# Substitutions in a minibinder against a putative deoxycytidylate deaminase

The target is a putative deoxycytidylate deaminase.

Target sequence: MSKHKHIWTKIRMSQQLAQASPCPRAKVGAMLFQPDTWVTLADGYNGAPRGGGDLCGGTVCHRDEQKIVSGTRVEVGCHHAEANAICNAARYGHATKGAWLVVTRPPCLNCAKLIHHAGITQVYTTKHDRDSPGCAYLIEHNITVISWE

Starting binder: GVEEKIKQLKEIMQKLYDELGYGPFDPNDTKSEARNIIRQLYRMVKNGITGSRPPTPKQIENTLDGVMMADPNLTEEKKKEFAKELVDLLNQ

Backbone model:
């Protein structure tokens, strides 16, 4: 299977995974995998913490409940798909150094920092503002950001 | 020195643009995904010339794979040629 066919398979899997997200605003899926073997290391979707005690209201977003304007910098909202994927890798003992990430929405700056320190070297995401703070951070640290749309 | 390497880098980027039919190289052009990835490649190699974090040969090759994914007119043979030129430039 060609490299591009493998990448497209991970994209389609991440898009399907995103549909499991309970978020009413945006459903996001993420997959971490090894680029040499194409073995999936971990995956994640955005949502509430395991075991309840939500930052996410399920059918109603906590940011909407608190009438938080989009882009406002507060500590409210669900767990991001890429952060969940990285933490799942850590939880189940899978090293992320050298891994690639597919995420179905461009990473924010906070997630970009996690991606960088997890040792992820390449990110595939959807079409985005190529100068957004998250994408700009990744590119500055030699992490290539590729858009499939 | 550094200025000479940056000039050589821009020449290699122009050859890559020529291969894809894009016209004059613009290091800030993001009009297409291929151009955006070439911009990232340029910045990655330039940072290696001027700073302390050079890309590895594998990072260069993987970024060029991204260009080829975005624009299949870049052949595998030409990709390997550009990767070699960029690695050689960094090793001068």
């Amino acid at each position: 299977m060609s490299k591009h066919k493998h990448i497209w398979t991970k994209i389609r899997m991440s898009q399907q995974l995103a549909q499991a997200s309970p978020c009413p605003r945006a459903k996001v899926g993420a997959m971490l995998f090894q680029p040499d073997t194409w073995v999936t290391l971990a995956d994640g979707y955005n949502g509430a913490p395991r075991g309840g005690g939500d930052l996410c209201g399920g059918t109603v977003c906590h940011r909407d409940e608190q009438k938080i304007v989009s882009g406002t910098r507060v500590e409210v909202g669900c767990h991001h798909a890429e952060a969940n994927a990285i933490c799942n890798a850590a939880r189940y003992g899978h090293a992320t150094k050298g891994a690639w990430l597919v995420v179905t929405r461009p990473p924010c700056l906070n997630c970009a920092k996690l991606i960088h320190h997890a040792g992820i070297t390449q990110v595939y995401t959807t079409k985005h503002d190529r100068d957004s703070p998250g994408c700009a951070y990744l590119i500055e640290h030699n992490i290539t950001v590729i858009s499939w749309e | 020195g550094v200025e000479e390497k940056i000039k050589q880098l821009k020449e290699i980027m122009q050859k890559l643009y020529d291969e894809l039919g894009y016209g004059p190289f613009d290091p800030n052009d993001t009009k297409s995904e291929a151009r955006n990835i070439i911009r990232q490649l340029y910045r990655m190699v330039k940072n290696g010339i001027t700073g302390s974090r050079p890309p590895t040969p594998k990072q260069i090759e993987n970024t060029l794979d991204g260009v080829m994914m975005a624009d299949p007119n870049l052949t595998e043979e030409k990709k390997k040629e550009f990767a070699k030129e960029l690695v050689d430039l960094l090793n001068q």

All structures and effects on binding described here are computed predictions, not measurements.

## Design 1: N62D

The binder carrying N62D is predicted to bind the target better than the starting sequence. Position 62 lies in the binder's third helix, and asparagine and aspartate both rest against target W100, so the contacts alone don't explain the gain. Possibly a negative charge, added with little change in shape, suits the neighborhood of target K3. This design becomes the parent sequence.

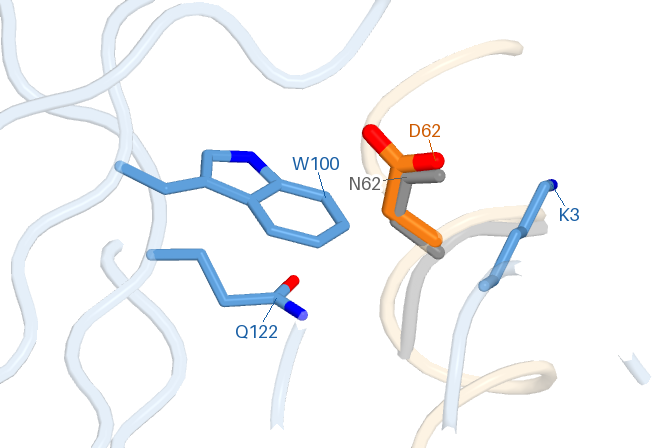
N62D with target K3, W100 and Q122, showing the old side chain in gray, the new one in orange and target residues in blue. Only one of the repeated predictions is pictured each time, with dashes for its possible hydrogen bonds; the text follows the consensus of the predictions, so the two can differ.

## Design 2: Q40E

Should Q40E be made, recognition of the target is expected to deteriorate sharply. In the binder's second helix, Q40 lies against target I139 and V145 and hydrogen bonds to the V145 backbone. With glutamate, no reliable binding arrangement emerges. A plausible reason is that glutamate cannot donate a hydrogen bond as the amide can, and brings a charge next to hydrophobic residues. Q40 stays.

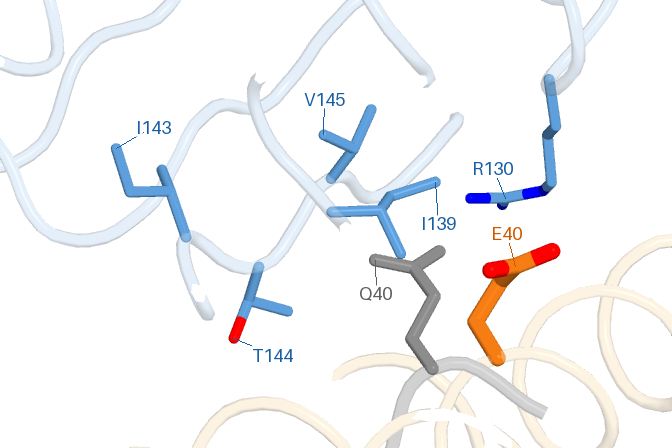
Q40E with target R130, I139, I143, T144 and V145.

## Design 3: D65T

The predicted effect of D65T on affinity is detrimental. D65, in the binder's third helix, forms a salt bridge with target K3, while threonine only touches that lysine. Binder T30 also loses contact with target R130, and binder M69 with target W8. Removing the negative charge beside the lysine is the likely cost, and the parent sequence keeps D65.

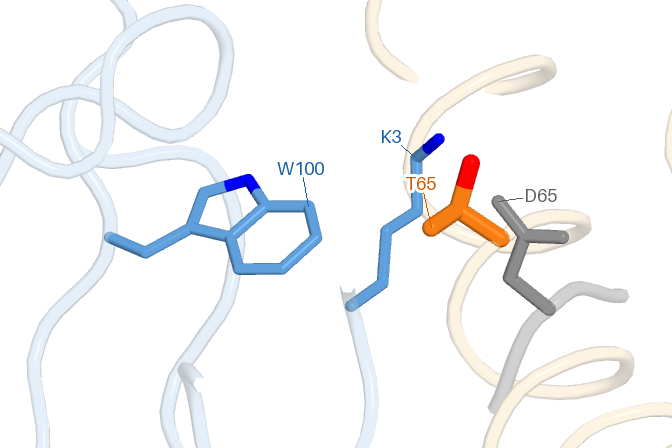
D65T beside target K3 and W100.

## Design 4: I37A

With I37A, the binder falls far below the parent sequence in predicted binding. I37 extends from the binder's second helix to pack against target I146, which alanine hardly reaches. Binder E33 also loses its hydrogen bond to the backbone of target S147.

New contacts appear from binder D62, M68 and M69 to target Q122, H4 and Y124, respectively, but apparently cannot make up for the lost hydrophobic packing and hydrogen bond. I37 is retained.

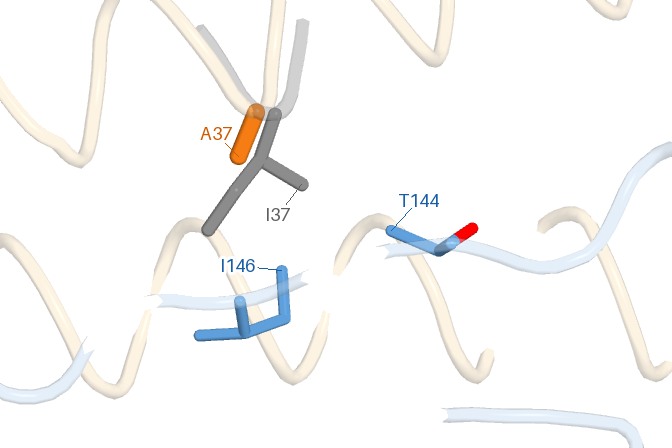
I37A with target T144 and I146.

## Design 5: D62L

If D62L is introduced, modelled recognition of the target becomes much worse. Leucine sits against target W100 just as aspartate does. Elsewhere, binder K58 loses its salt bridge to target D36, and binder M69 trades target W8 for Y124. Leucine beside a tryptophan looks reasonable, but this site seems to prefer a small polar group, and the shifts elsewhere may add to the penalty. D62 stays.

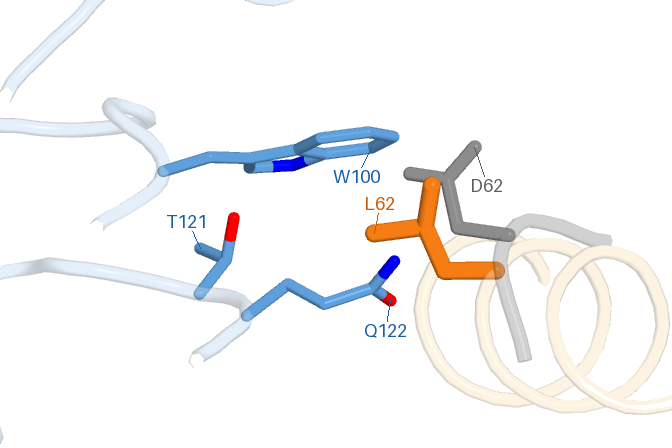
D62L near target W100, T121 and Q122.

## Design 6: E33Q

E33Q has a detrimental effect on computed affinity. E33, in the binder's second helix, forms a salt bridge with target R130, packs against target S147 and hydrogen bonds to that serine's backbone. Glutamine still touches the serine but loses both polar interactions, instead contacting target E149 and bonding to its backbone. That appears to be a poor exchange, and E33 is kept.

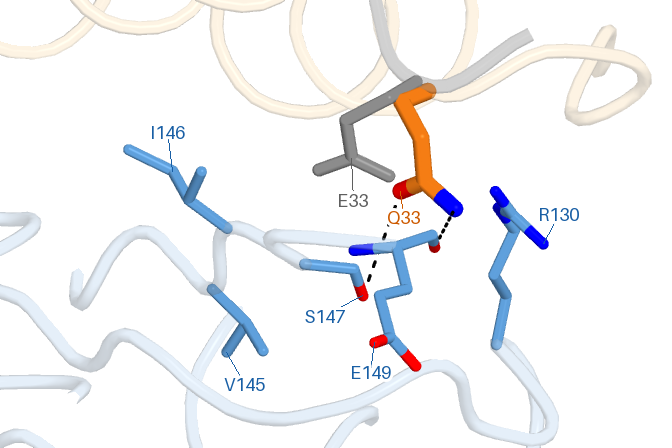
E33Q with target R130, S147 and E149.

## Design 7: Q40S

The Q40S binder is predicted to underperform the parent sequence by a wide margin. No dependable bound arrangement is found, so there are no new contacts to interpret. Serine is presumably too short to reproduce glutamine's packing against target I139 and V145 and its bond to the V145 backbone. Together with Q40E, this suggests that both reach and a neutral amide matter. Q40 remains.

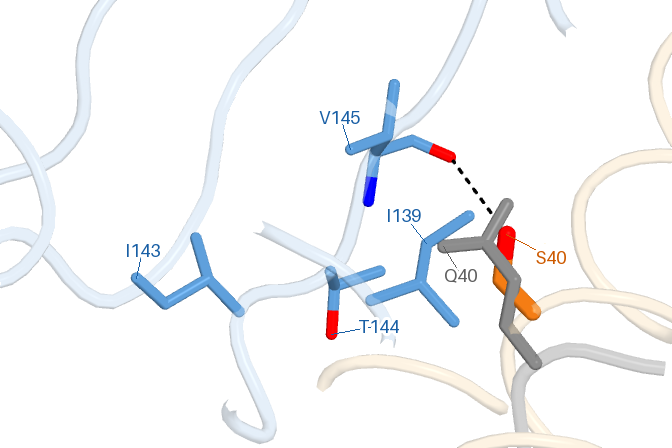
Q40S with target I139, I143, T144 and V145.

## Design 8: D62W

Should D62W be made, target recognition is predicted to deteriorate. Tryptophan keeps aspartate's contact with target W100 and adds one with target P35, so the extra packing does not translate into a better design. The penalty is smaller than for leucine, but both results fit a preference for a compact, negatively charged side chain. The parent sequence is unchanged.

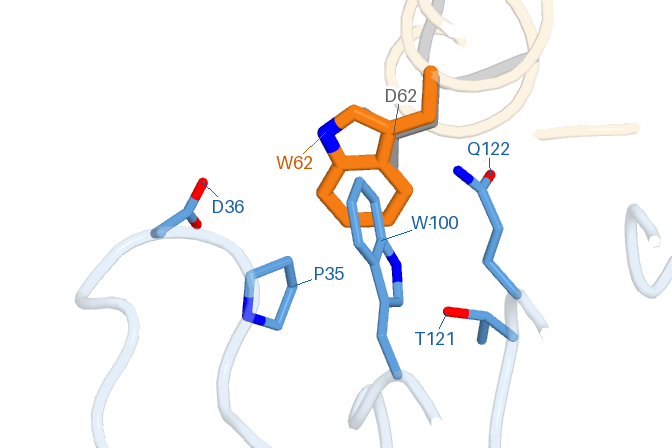
D62W among target P35, D36, W100, T121 and Q122.

## Design 9: E33V

The expected effect of E33V on affinity is detrimental. Valine only grazes target R130, S147 and E149, and its side chain can form neither glutamate's salt bridge nor its hydrogen bond. Binder Q40 also stops packing against target V145. These losses probably outweigh a new contact between binder M68 and target H4, and the substitution is dropped.

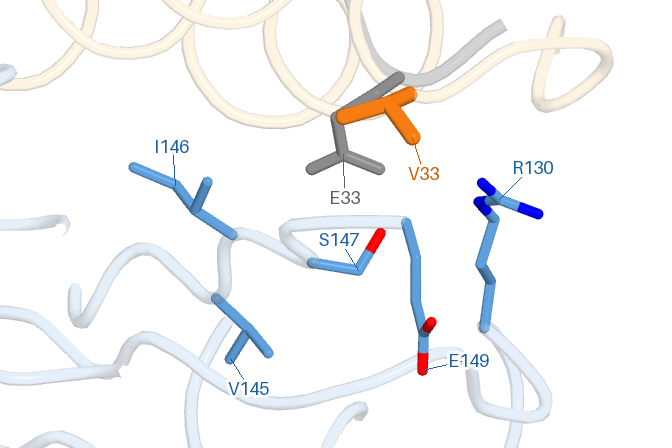
E33V near target R130, S147 and E149.

## Design 10: E33D

Carrying E33D, the binder does far worse than the parent sequence in modelled binding. Aspartate keeps the salt bridge to target R130, adds another to target K127 and still touches target S147. Binder M68 and M69 even gain interactions with target H4.

What disappears is the hydrogen bond to the target's S147 backbone, as with glutamine and valine. Charge alone therefore seems insufficient without glutamate's reach, although the contacts don't explain why this drop is so large. E33 stays.

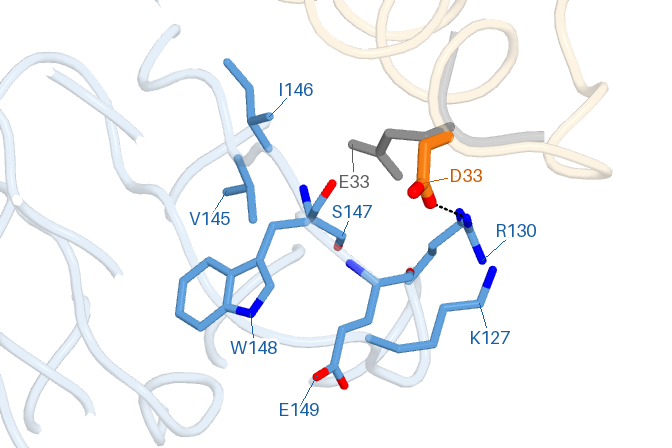
E33D with target K127, R130 and S147.

## Design 11: D65E

If D65E is made, recognition of the target is expected to remain about the same. Glutamate touches target K3 without aspartate's salt bridge, and binder M69 loses contact with target W8. D65T shares both losses yet fares worse, which suggests that a negative charge near the lysine matters more than a precise bridge. With no clear gain, D65 is kept.

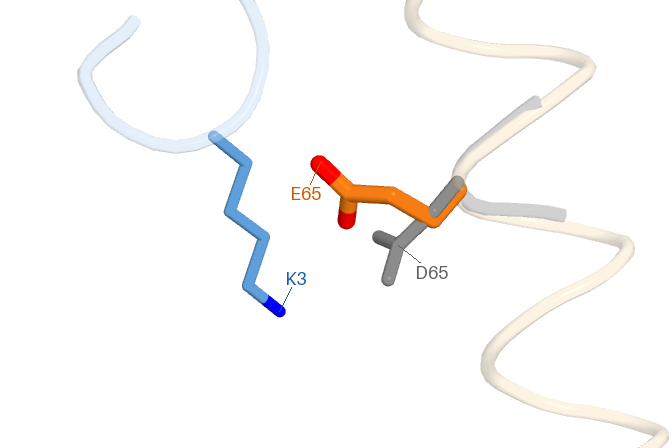
D65E beside target K3.

## Design 12: N47R

The predicted effect of N47R on affinity is beneficial. N47, in the binder's second helix, scarcely reaches target E140 and N142. Arginine lies against target E140, forms a salt bridge with it, and hydrogen bonds to target N142 and the backbone of target I139. Binder M68 also gains contact with target H4.

The longer, positively charged side chain seems to span a gap that asparagine leaves open. N47R joins N62D in the parent sequence.

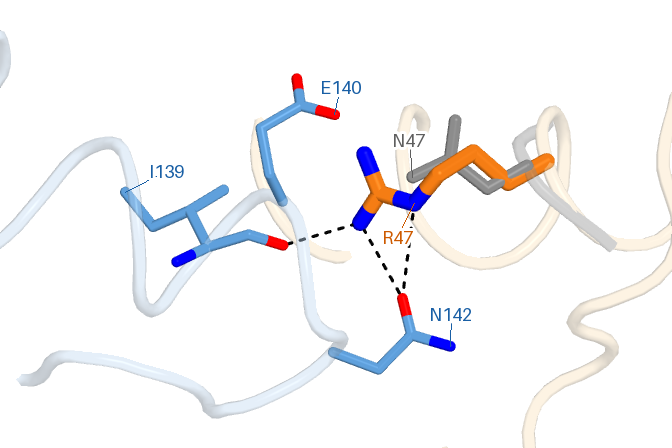
N47R with target I139, E140 and N142.

## Design 13: R53N

The binder with R53N roughly matches the parent sequence in predicted binding. R53 sits in a binder loop, hydrogen bonding to the backbone of target E140 and, through its own backbone, to target N142. Asparagine keeps only the latter bond, and binder R47 loses its salt bridge to target E140. The surviving bond needs no particular side chain, which may explain the tolerance. R53N is not carried forward.

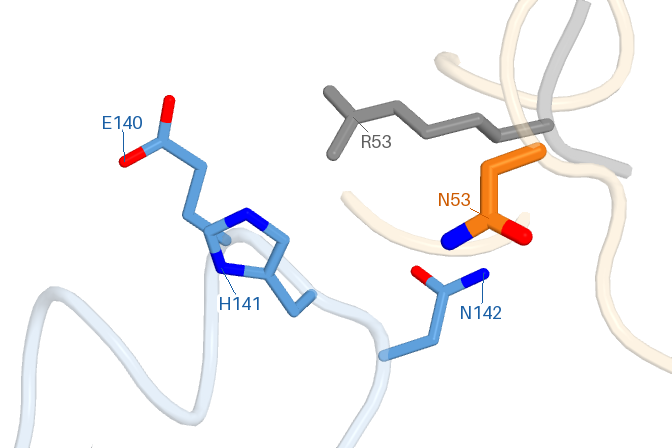
R53N near target E140, H141 and N142.

## Design 14: M69F

Should M69F be made, recognition of the target is predicted to improve. M69, in the binder's third helix, packs against target H4, I7 and W8. Phenylalanine keeps these helical partners and also reaches Y124 and I146 on the target's strands. Its broad, rigid ring probably fills this largely aromatic and hydrophobic patch better than flexible methionine. M69F enters the parent sequence.

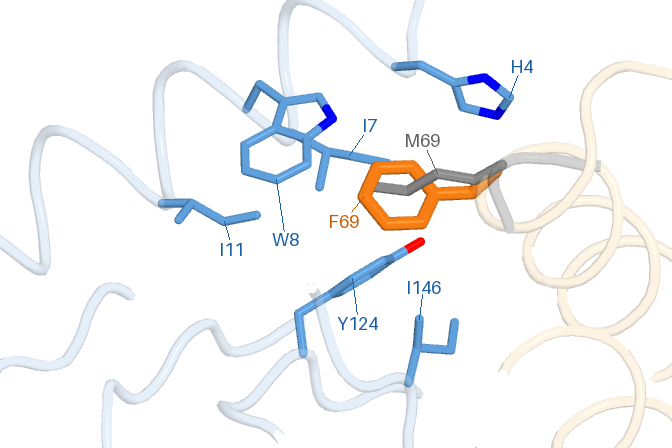
M69F among target H4, I7, W8, I11, Y124 and I146.

## Design 15: E33W

The computed effect of E33W on affinity is strongly detrimental. Tryptophan spreads across target K127, H128, R130 and S147, but gives up glutamate's salt bridge to the arginine and hydrogen bond to the serine backbone. Bulk appears to be no replacement for those polar interactions, and E33 is retained.

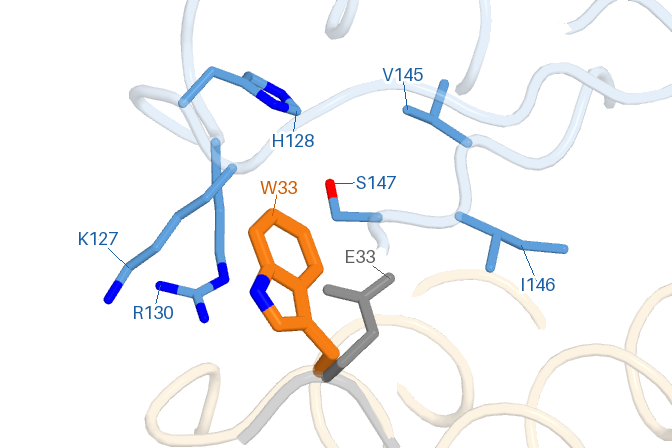
E33W with target K127, H128, R130 and S147.

## The resulting binder

The best design combines N62D, N47R and M69F. It is predicted to bind far better than the starting sequence, and its interface is modelled with confidence.

Final binder: GVEEKIKQLKEIMQKLYDELGYGPFDPNDTKSEARNIIRQLYRMVKRGITGSRPPTPKQIEDTLDGVMFADPNLTEEKKKEFAKELVDLLNQ

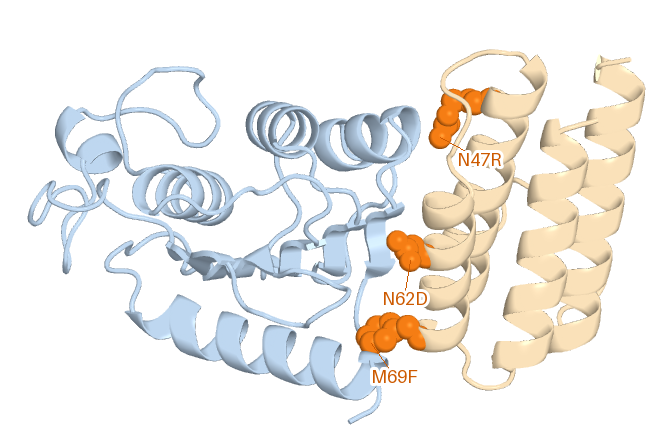
The whole final complex, with the target in pale blue, the binder in pale orange and the side chains from N47R, N62D and M69F as orange spheres.

## What this target wants from a binder

Along the binder's second helix, the predictions favor a close match to the target strand that includes V145, I146 and S147. That means glutamate at binder position 33 to reach both target R130 and the S147 backbone, a substantial hydrophobic residue such as isoleucine at 37 against target I146, and glutamine at 40 to bond with the target's V145 backbone. Arginine at 47 extends this face toward target E140 and N142.

On the binder's third helix, they favor aspartate at 62 beside target W100, either acidic residue at 65 near target K3, and phenylalanine at 69 between the target's first helix and its strands. Binder loop position 53 accepts arginine or asparagine.

The predictions argue against shortening binder residues 33, 37 or 40, placing an acid at 40, removing the charge at 33 or 65, and putting large hydrophobic groups at 33 or 62. The favored substitutions leave the hydrogen bonds to the target's strand backbone intact, and extra contacts do not rescue the designs that lose them.